Student: The target is an anti-sigma factor from Actinomycetota, with this sequence: MSIALHLPAKPEYAALARTLAATIAARCELSYDRVEDARLAIDEAFNQVVLNAPADAEIVCTFLEEVGALEFMVQSRTLLESGLPTNTFSWTVLSALADELRATNVDGILTVVARVQEQHNEAA

The binder is a nanobody that starts as: QVQLVESGGALVQPGGSLRLSCAASGFTFSVLSTRWYRQAPGKEREWVAGIKDRTGSISYEDSVKGRFTISRDDARNTVYLQMNSLKPEDTAVYYCAKLVRLSDGGIAQYWGQGTQVTVSS

Modelled complex:
């Protein structure tokens, strides 16, 4: 089952994406720390998509919940000519928080997909 | 007070080996990732290797795969970079960095001061 959130591409709407991600991650039976990781990951993804979107764009956040994992997608029209740069602080943050991460730019549509899953290891 | 201290940098001949250490102290924050970077003169700092602190997952930049190994000693709060088969192009200042989650929910990256590695005949 998936849930979709449609928002204007404006920074002030990041809070809605964060709140929904945390709620859905908790429903996925993720631990407190992994729920926080998911919240931070979508916040970062949302902000990067907004930063590169035309002023009149819409962002779609899609959430796929699974037992022990959350996958989210953040998508909007983009001013970028290629994919999201991977040599940035933002990419460092996303890569540290997500177990799987990819970004694509197809026909001027930037899509960031991340997966956060529960860990069996002790907290570090 | 938070500190990251790199050590182990030296002058070595091509083909040689070095082990870098990154000792951490004073971290009360949740550490998300510990990473090694390097910066050669006149070039941008580049990522070399990293470990995700929560899972132990390790990754390497393509040009160092098979030659460099990241590891950690949790008892000493230290992360290592074992560098084998060193090449002149590995010459750089090597930096350790930790990505952390602050108590207010923000994310910050802390850097050591770096250790010089020089690979030359």
């Amino acid at each position: 089952m998936s849930i979709a959130l449609h928002l204007p591409a404006k920074p002030e709407y990041a809070a809605l994406a964060r709140t929904l991600a945390a709620t859905i991650a908790a429903r996925c039976e993720l631990s407190y720390d992994r729920v926080e990781d998911a919240r931070l990951a979508i916040d970062e993804a949302f902000n990067q998509v907004v930063l590169n979107a035309p002023a009149d764009a819409e962002i779609v956040c899609t959430f796929l919940e699974e037992v022990g994992a959350l996958e989210f997608m953040v998508q909007s029209r983009t001013l970028l000519e290629s994919g999201l740069p991977t040599n940035t602080f933002s990419w460092t943050v996303l890569s540290a928080l997500a177990d799987e991460l990819r970004a694509t730019n197809v026909d001027g549509i930037l899509t960031v997909v991340a997966r956060v899953q529960e860990q069996h290891n002790e907290a570090a | 007070q938070v500190q990251l201290v790199e050590s182990g940098g030296a002058l070595v001949q091509p083909g040689g080996s070095l082990r870098l250490s990154c000792a951490a102290s004073g971290f009360t924050f949740s550490v998300l990732s510990t990473r090694w970077y390097r910066q050669a003169p006149g070039k941008e700092r580049e990522w070399v290797a990293g470990i995700k602190d929560r899972t132990g997952s390790i990754s390497y930049e393509d040009s160092v795969k098979g030659r460099f190994t990241i590891s950690r000693d949790d008892a000493r709060n230290t992360v290592y970079l074992q560098m084998n088969s060193l090449k002149p192009e590995d010459t750089a200042v090597y930096y350790c960095a930790k990505l952390v989650r602050l108590s207010d929910g923000g994310i910050a990256q802390y850097w050591g001061q770096g250790t010089q590695v020089t690979v030359s005949s």

Where do they meet?

Tutor: Mostly along the target's helices, which offer an acidic stretch (Asp33, Glu36, Asp37) and a largely hydrophobic patch (Leu40, Phe89, Thr92, Val93, Ala96, Leu97). Numbering is sequential along each chain, with no antibody scheme. All the structures and binding effects here are computed predictions, not laboratory measurements.

Student: In the binder, Arg35 of CDR1 rests on target Thr92, and Arg101 of CDR3 on target Glu36 and Leu40. Does R35N+R101K make it a better binder?

Tutor: Yes, it is predicted to be far better, and it becomes the current lead. Lys101 keeps the Leu40 contact and forms a salt bridge with target Asp37. Asn35 only grazes Thr92, which now hydrogen-bonds to binder Tyr37, while binder Arg54 leaves target Asp33. The smaller side chains may fit more comfortably, but neither mutation can take the credit alone.

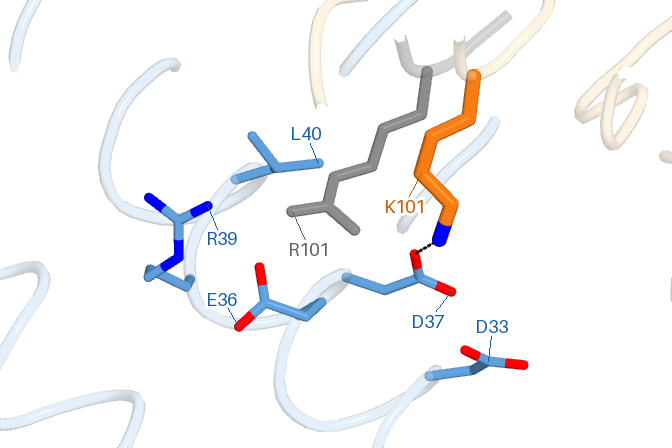
R101K is shown with the old side chain in gray, the new one in orange, and target residues, including Glu36, Asp37 and Leu40, in blue. Only one of the repeated predictions is pictured each time, with dashes for its possible hydrogen bonds; the text goes by what most predictions agree on, which may be fewer bonds.

Student: Leu99 in CDR3 sits against target Phe89, Thr92 and Val93. How would you describe the impact of L99Y on binding?

Tutor: Strongly negative, by prediction. No reliable bound arrangement emerges, so I can only suggest that tyrosine's ring and hydroxyl are too bulky or polar for that spot.

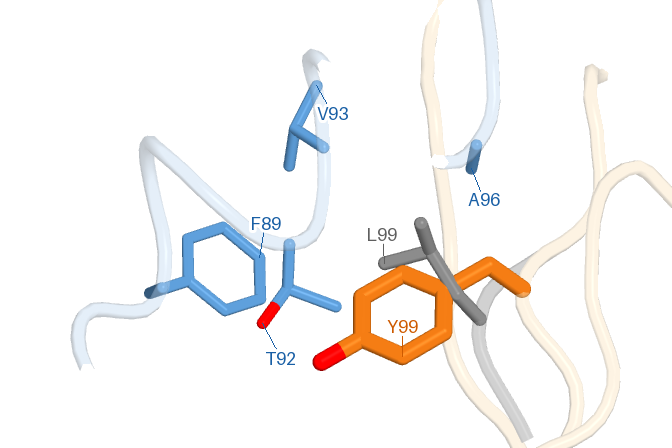
L99Y is shown with target Phe89, Thr92, Val93 and Ala96.

Student: In CDR2, Arg54 now lies against the like-charged target Arg34, pairs with target Asp99 and hydrogen-bonds to the target backbone at Glu118. Its neighbour Thr55 touches target His120. Would swapping the current lead for R54W+T55W improve our hit?

Tutor: No, a major setback is expected, and the binder's placement becomes uncertain. Losing the positive charge could be responsible, as could crowding two large rings into one loop.

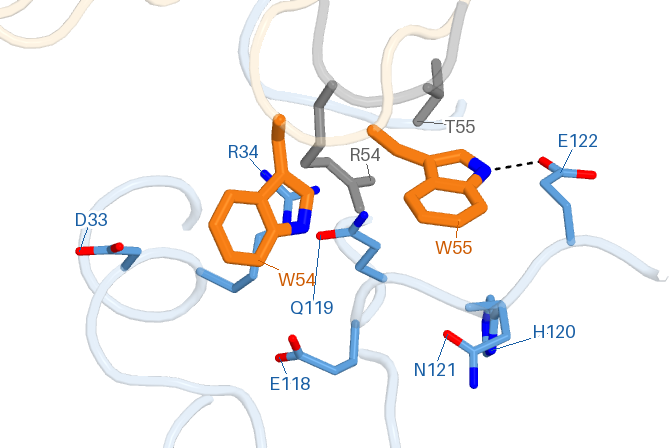
R54W+T55W is shown with target Arg34, Glu118, Gln119 and His120.

Student: Gly105 in CDR3 hardly reaches target Leu40. Summarise the binding consequence of G105M.

Tutor: Enhanced binding is predicted, making this the current lead. Met105 lies across target Glu36, Arg39 and Leu40. Binder Ile107 also gains contact with Leu40, although binder Tyr37 loses its hydrogen bond. The flexible methionine probably covers nonpolar surface that glycine leaves bare, including the carbon stems of charged residues.

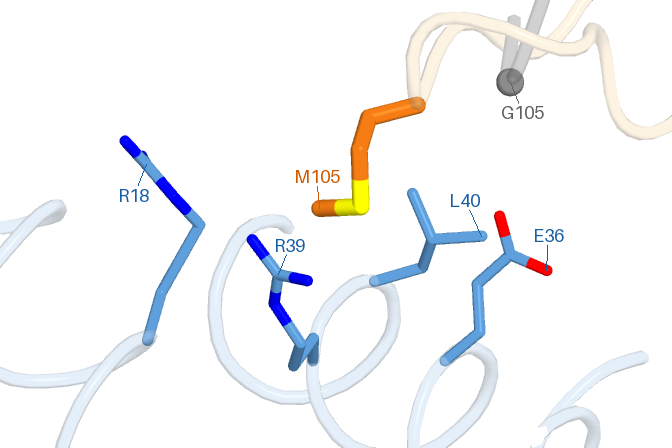
G105M is shown with target Arg18, Glu36, Arg39 and Leu40.

Student: Ser33 in CDR1 just brushes target Ala96. Compared with the current lead, does S33I have improved binding?

Tutor: No, predicted binding is on a par, so serine stays. Ile33 does settle against Ala96, and binder Arg54 picks up a backbone hydrogen bond to target Glu118, but these added contacts bring no clear benefit.

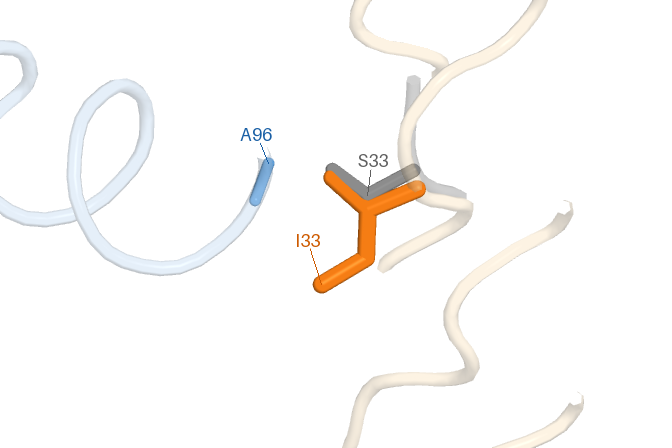
S33I is shown with target Ala96.

Student: Binder Lys101 now pairs with target Glu36 and Asp37 and touches Leu40, while Ile107 in CDR3 contacts target Leu40 and Val93. Does K101R+I107L make a better binder?

Tutor: No, a far worse one is predicted. Arg101 forms salt bridges with target Asp33 and Asp37, hydrogen-bonds to the Asp33 backbone and still touches Leu40. Leu107 keeps isoleucine's partners. The contacts don't explain the drop, and either mutation could be behind it.

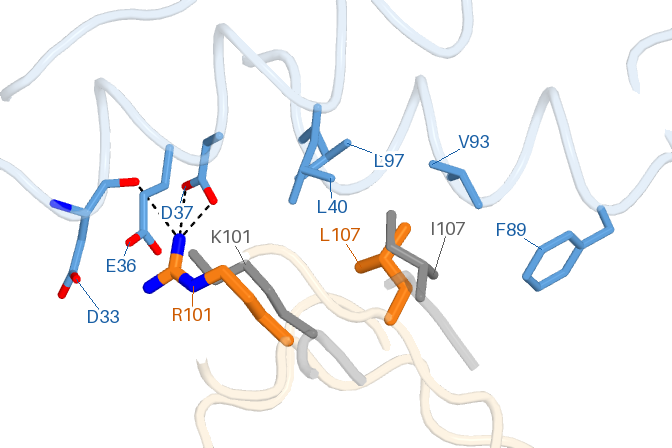
K101R+I107L is shown with target Asp33, Glu36, Asp37, Leu40 and Val93.

Student: Binder Arg54 still sits by target Arg34 and pairs with target Asp99. What is the impact of R54W alone?

Tutor: Most likely very negative, according to the prediction. Trp54 rests on target Gln119 instead, the salt bridge is gone, and binder Thr55 loses target His120. A neutral ring seems a poor substitute for a charge on this polar part of the target.

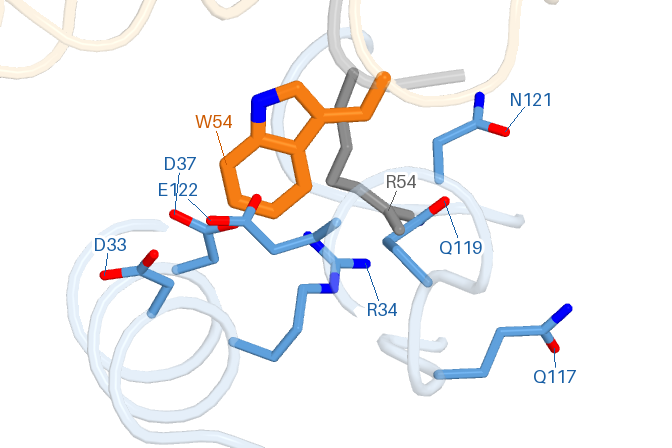
R54W is shown with target Asp33, Arg34, Asp37 and Gln119.

Student: Lys52 in CDR2 hydrogen-bonds to the target backbone at Ser95 and Ala98, and binder Lys101 meets target Glu36, Asp37 and Leu40. Would switching to K52Q+K101N improve our hit?

Tutor: No, it is a predicted setback. Gln52 preserves those backbone bonds and touches target Ala96, but Asn101 offers just a hydrogen bond to Glu36. Binder Arg54 also shifts from target Asp99 to Asp33. Removing positive charge beside the acidic stretch is a plausible cause, though the two mutations can't be separated.

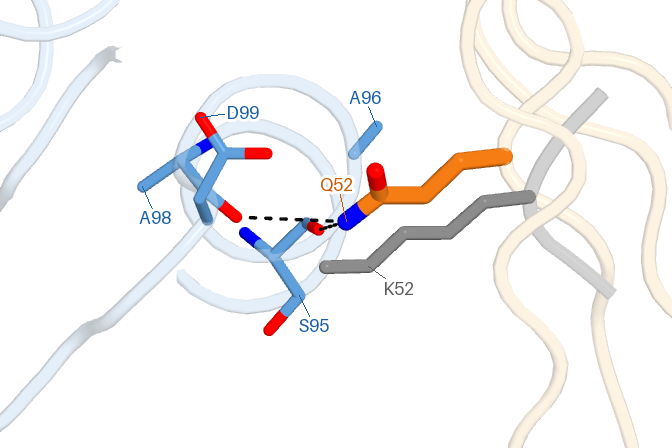
K52Q is shown with target Ser95, Ala96, Ala98 and Asp99.

Student: Return to binder Arg54, with its salt bridge to target Asp99. What is the binding consequence of R54H?

Tutor: Greatly reduced binding, as modelled. His54 scarcely reaches target Gln119, and binder Thr55 again loses target His120. Histidine is shorter and mostly uncharged, which supports the idea that this position needs both reach and positive charge.

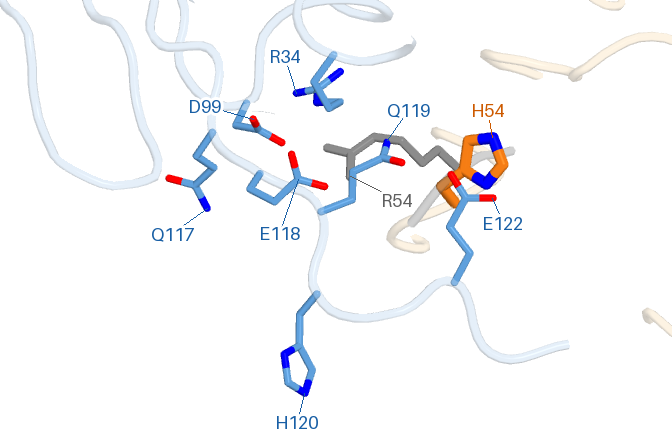
R54H is shown with target Arg34, Asp99, Gln119 and His120.

Student: Binder Lys52 holds the target backbone at Ser95 and Ala98, and binder Leu99 meets target Phe89, Thr92 and Val93. Against the current lead, does K52R+L99T bind better?

Tutor: No, predicted binding declines sharply, with no trustworthy arrangement to inspect. Threonine may be too short and polar for the patch, or arginine may fit poorly against that backbone.

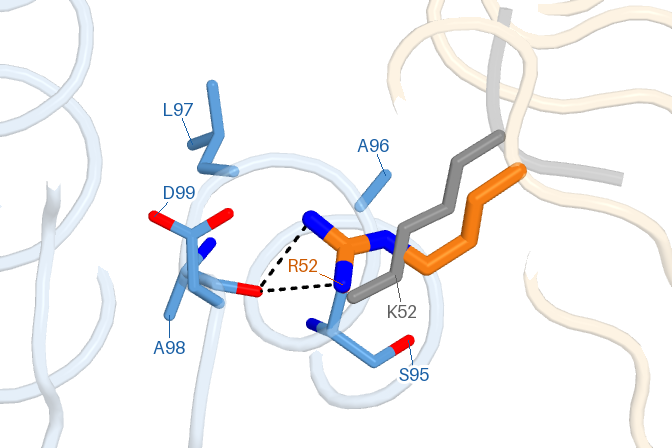
K52R is shown with target Ser95, Ala96, Leu97 and Ala98.

Student: R54T+L99M changes the binder's arginine that pairs with target Asp99 and its leucine on the hydrophobic patch. Does that make a better binder?

Tutor: No, it is expected to be much worse, and its contacts can't be assigned with confidence. The loss fits the other replacements of Arg54, so it doesn't tell us whether Met99 alone would be tolerated.

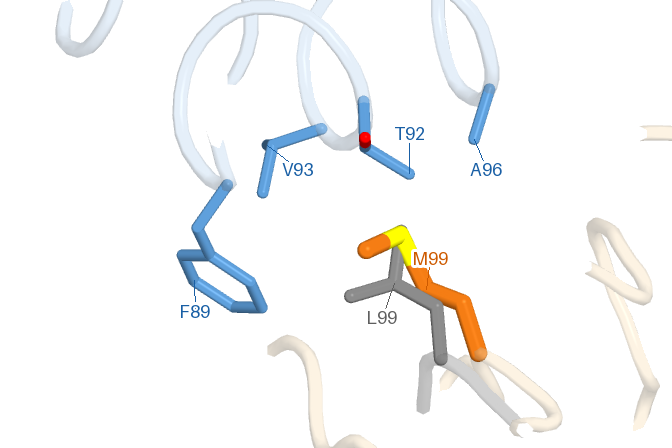
L99M is shown with target Phe89, Thr92, Val93 and Ala96.

Student: Leu32 in CDR1 touches target Leu97, and binder Ile107 touches target Leu40 and Val93. How would you describe the impact of L32F+I107L?

Tutor: Strongly negative in the prediction. Phe32 reaches both Leu40 and Leu97, but Leu107 keeps only Val93. Binder Lys101 loses its salt bridge to target Asp37, and binder Arg54 moves from target Asp99 to Asp33. I107L is shared with an earlier poor variant, so leucine's differently branched shape may suit this spot less well.

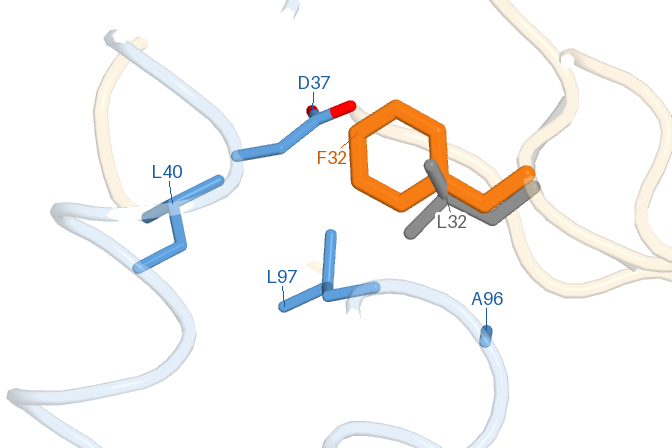
L32F is shown with target Asp37, Leu40, Ala96 and Leu97.

Student: Take the same binder pair, Leu32 on target Leu97 and Ile107 on target Leu40 and Val93. Would swapping the current lead for L32F+I107W improve our hit?

Tutor: Yes, an improvement is predicted, and this becomes the current lead. Trp107 spans target Leu40, Phe89, Val93 and Leu97, while Phe32 stays on Leu97. Binder Arg54 leaves target Arg34 and Asp99 for a salt bridge with Asp37 and a hydrogen bond to the Asp33 backbone. This variant differs from the previous one only at position 107, so tryptophan is clearly favored over leucine there, probably because its broad ring covers more of the patch. What Phe32 contributes is unknown.

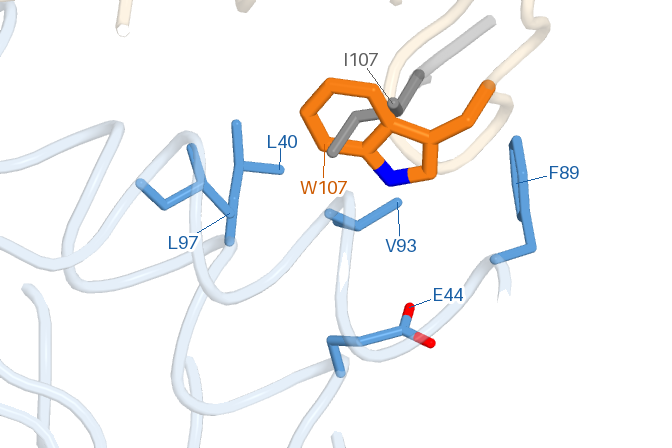
I107W is shown with target Leu40, Phe89, Val93 and Leu97.

Student: Ser30 in CDR1 has no consistent contact with the target. Summarise the consequence of S30R.

Tutor: Essentially unaltered binding is predicted, so the mutation isn't kept. Arg30 forms a salt bridge with target Asp33, but the cost of shedding water and fixing a flexible side chain may cancel the gain.

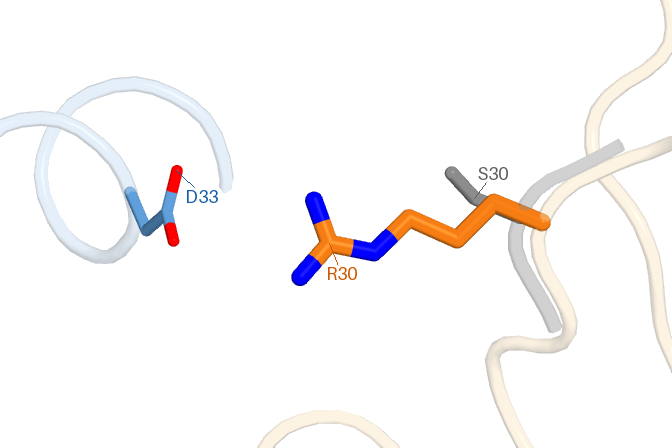
S30R is shown with target Asp33.

Student: Binder Trp107 covers target Leu40, Phe89, Val93 and Leu97, and Gln109 in CDR3 also leans on Phe89. Compared with the current lead, does W107L+Q109E improve binding?

Tutor: No, computed binding falls steeply. Leu107 retains only Val93, and binder Lys101 loses target Leu40, while Glu109 still touches Phe89. Lost hydrophobic coverage is the likely reason, though adding negative charge against an acidic site may also hurt.

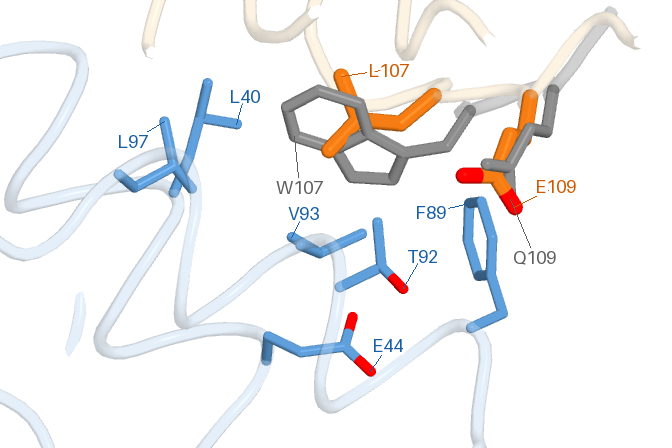
W107L+Q109E is shown with target Leu40, Phe89, Val93 and Leu97.

Student: Binder Thr55 now rests on target Gln119, with binder Trp107 across the hydrophobic patch. Does T55N+W107Y make a better binder?

Tutor: No, the prediction is far worse, and it gives no dependable picture of the interface. Tyrosine's smaller ring and hydroxyl may not stand in for tryptophan, but Asn55 could share the blame.

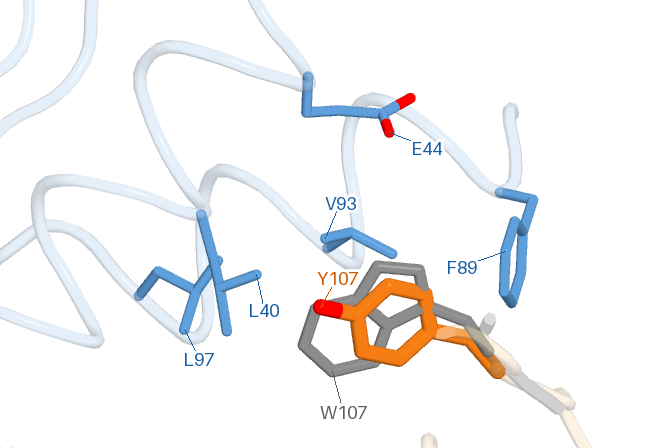
W107Y is shown with target Leu40, Glu44, Phe89, Val93 and Leu97.

Student: Which design comes out best overall?

Tutor: The current lead, carrying L32F+R35N+R101K+G105M+I107W. It is predicted to bind far better than the start, with a confidently modelled interface. Its sequence is: QVQLVESGGALVQPGGSLRLSCAASGFTFSVFSTNWYRQAPGKEREWVAGIKDRTGSISYEDSVKGRFTISRDDARNTVYLQMNSLKPEDTAVYYCAKLVKLSDMGWAQYWGQGTQVTVSS

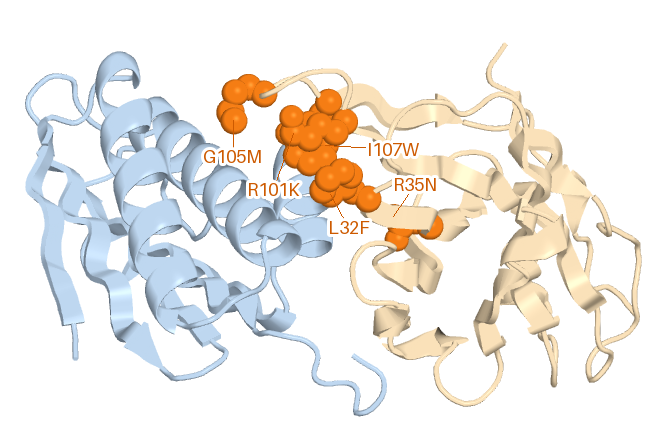
The whole final complex is shown with the target in pale blue, the binder in pale orange, and side chains that differ from the start as orange spheres.

Student: So what does this target want from a binder?

Tutor: The predictions favor broad hydrophobic coverage from CDR3. That means tryptophan at 107 across target Leu40, Phe89, Val93 and Leu97, leucine at 99 against target Phe89, Thr92 and Val93, and methionine at 105, which ends up on target Leu40 and Asp43.

Around that core they favor positive side chains. The clearest case is binder Arg54, which finds an aspartate on the target even as its partner changes. Binder Lys52 bonds to the target backbone, and binder Lys101 ends up on target Leu40 beside the acidic stretch, though the evidence for both comes from paired mutations.

They argue against uncharged replacements for Arg54, tyrosine at 99 and, most likely, leucine at 107. Extra contacts from binder positions 30 and 33 bring no clear predicted gain, so a new contact alone is not a reason to keep a mutation.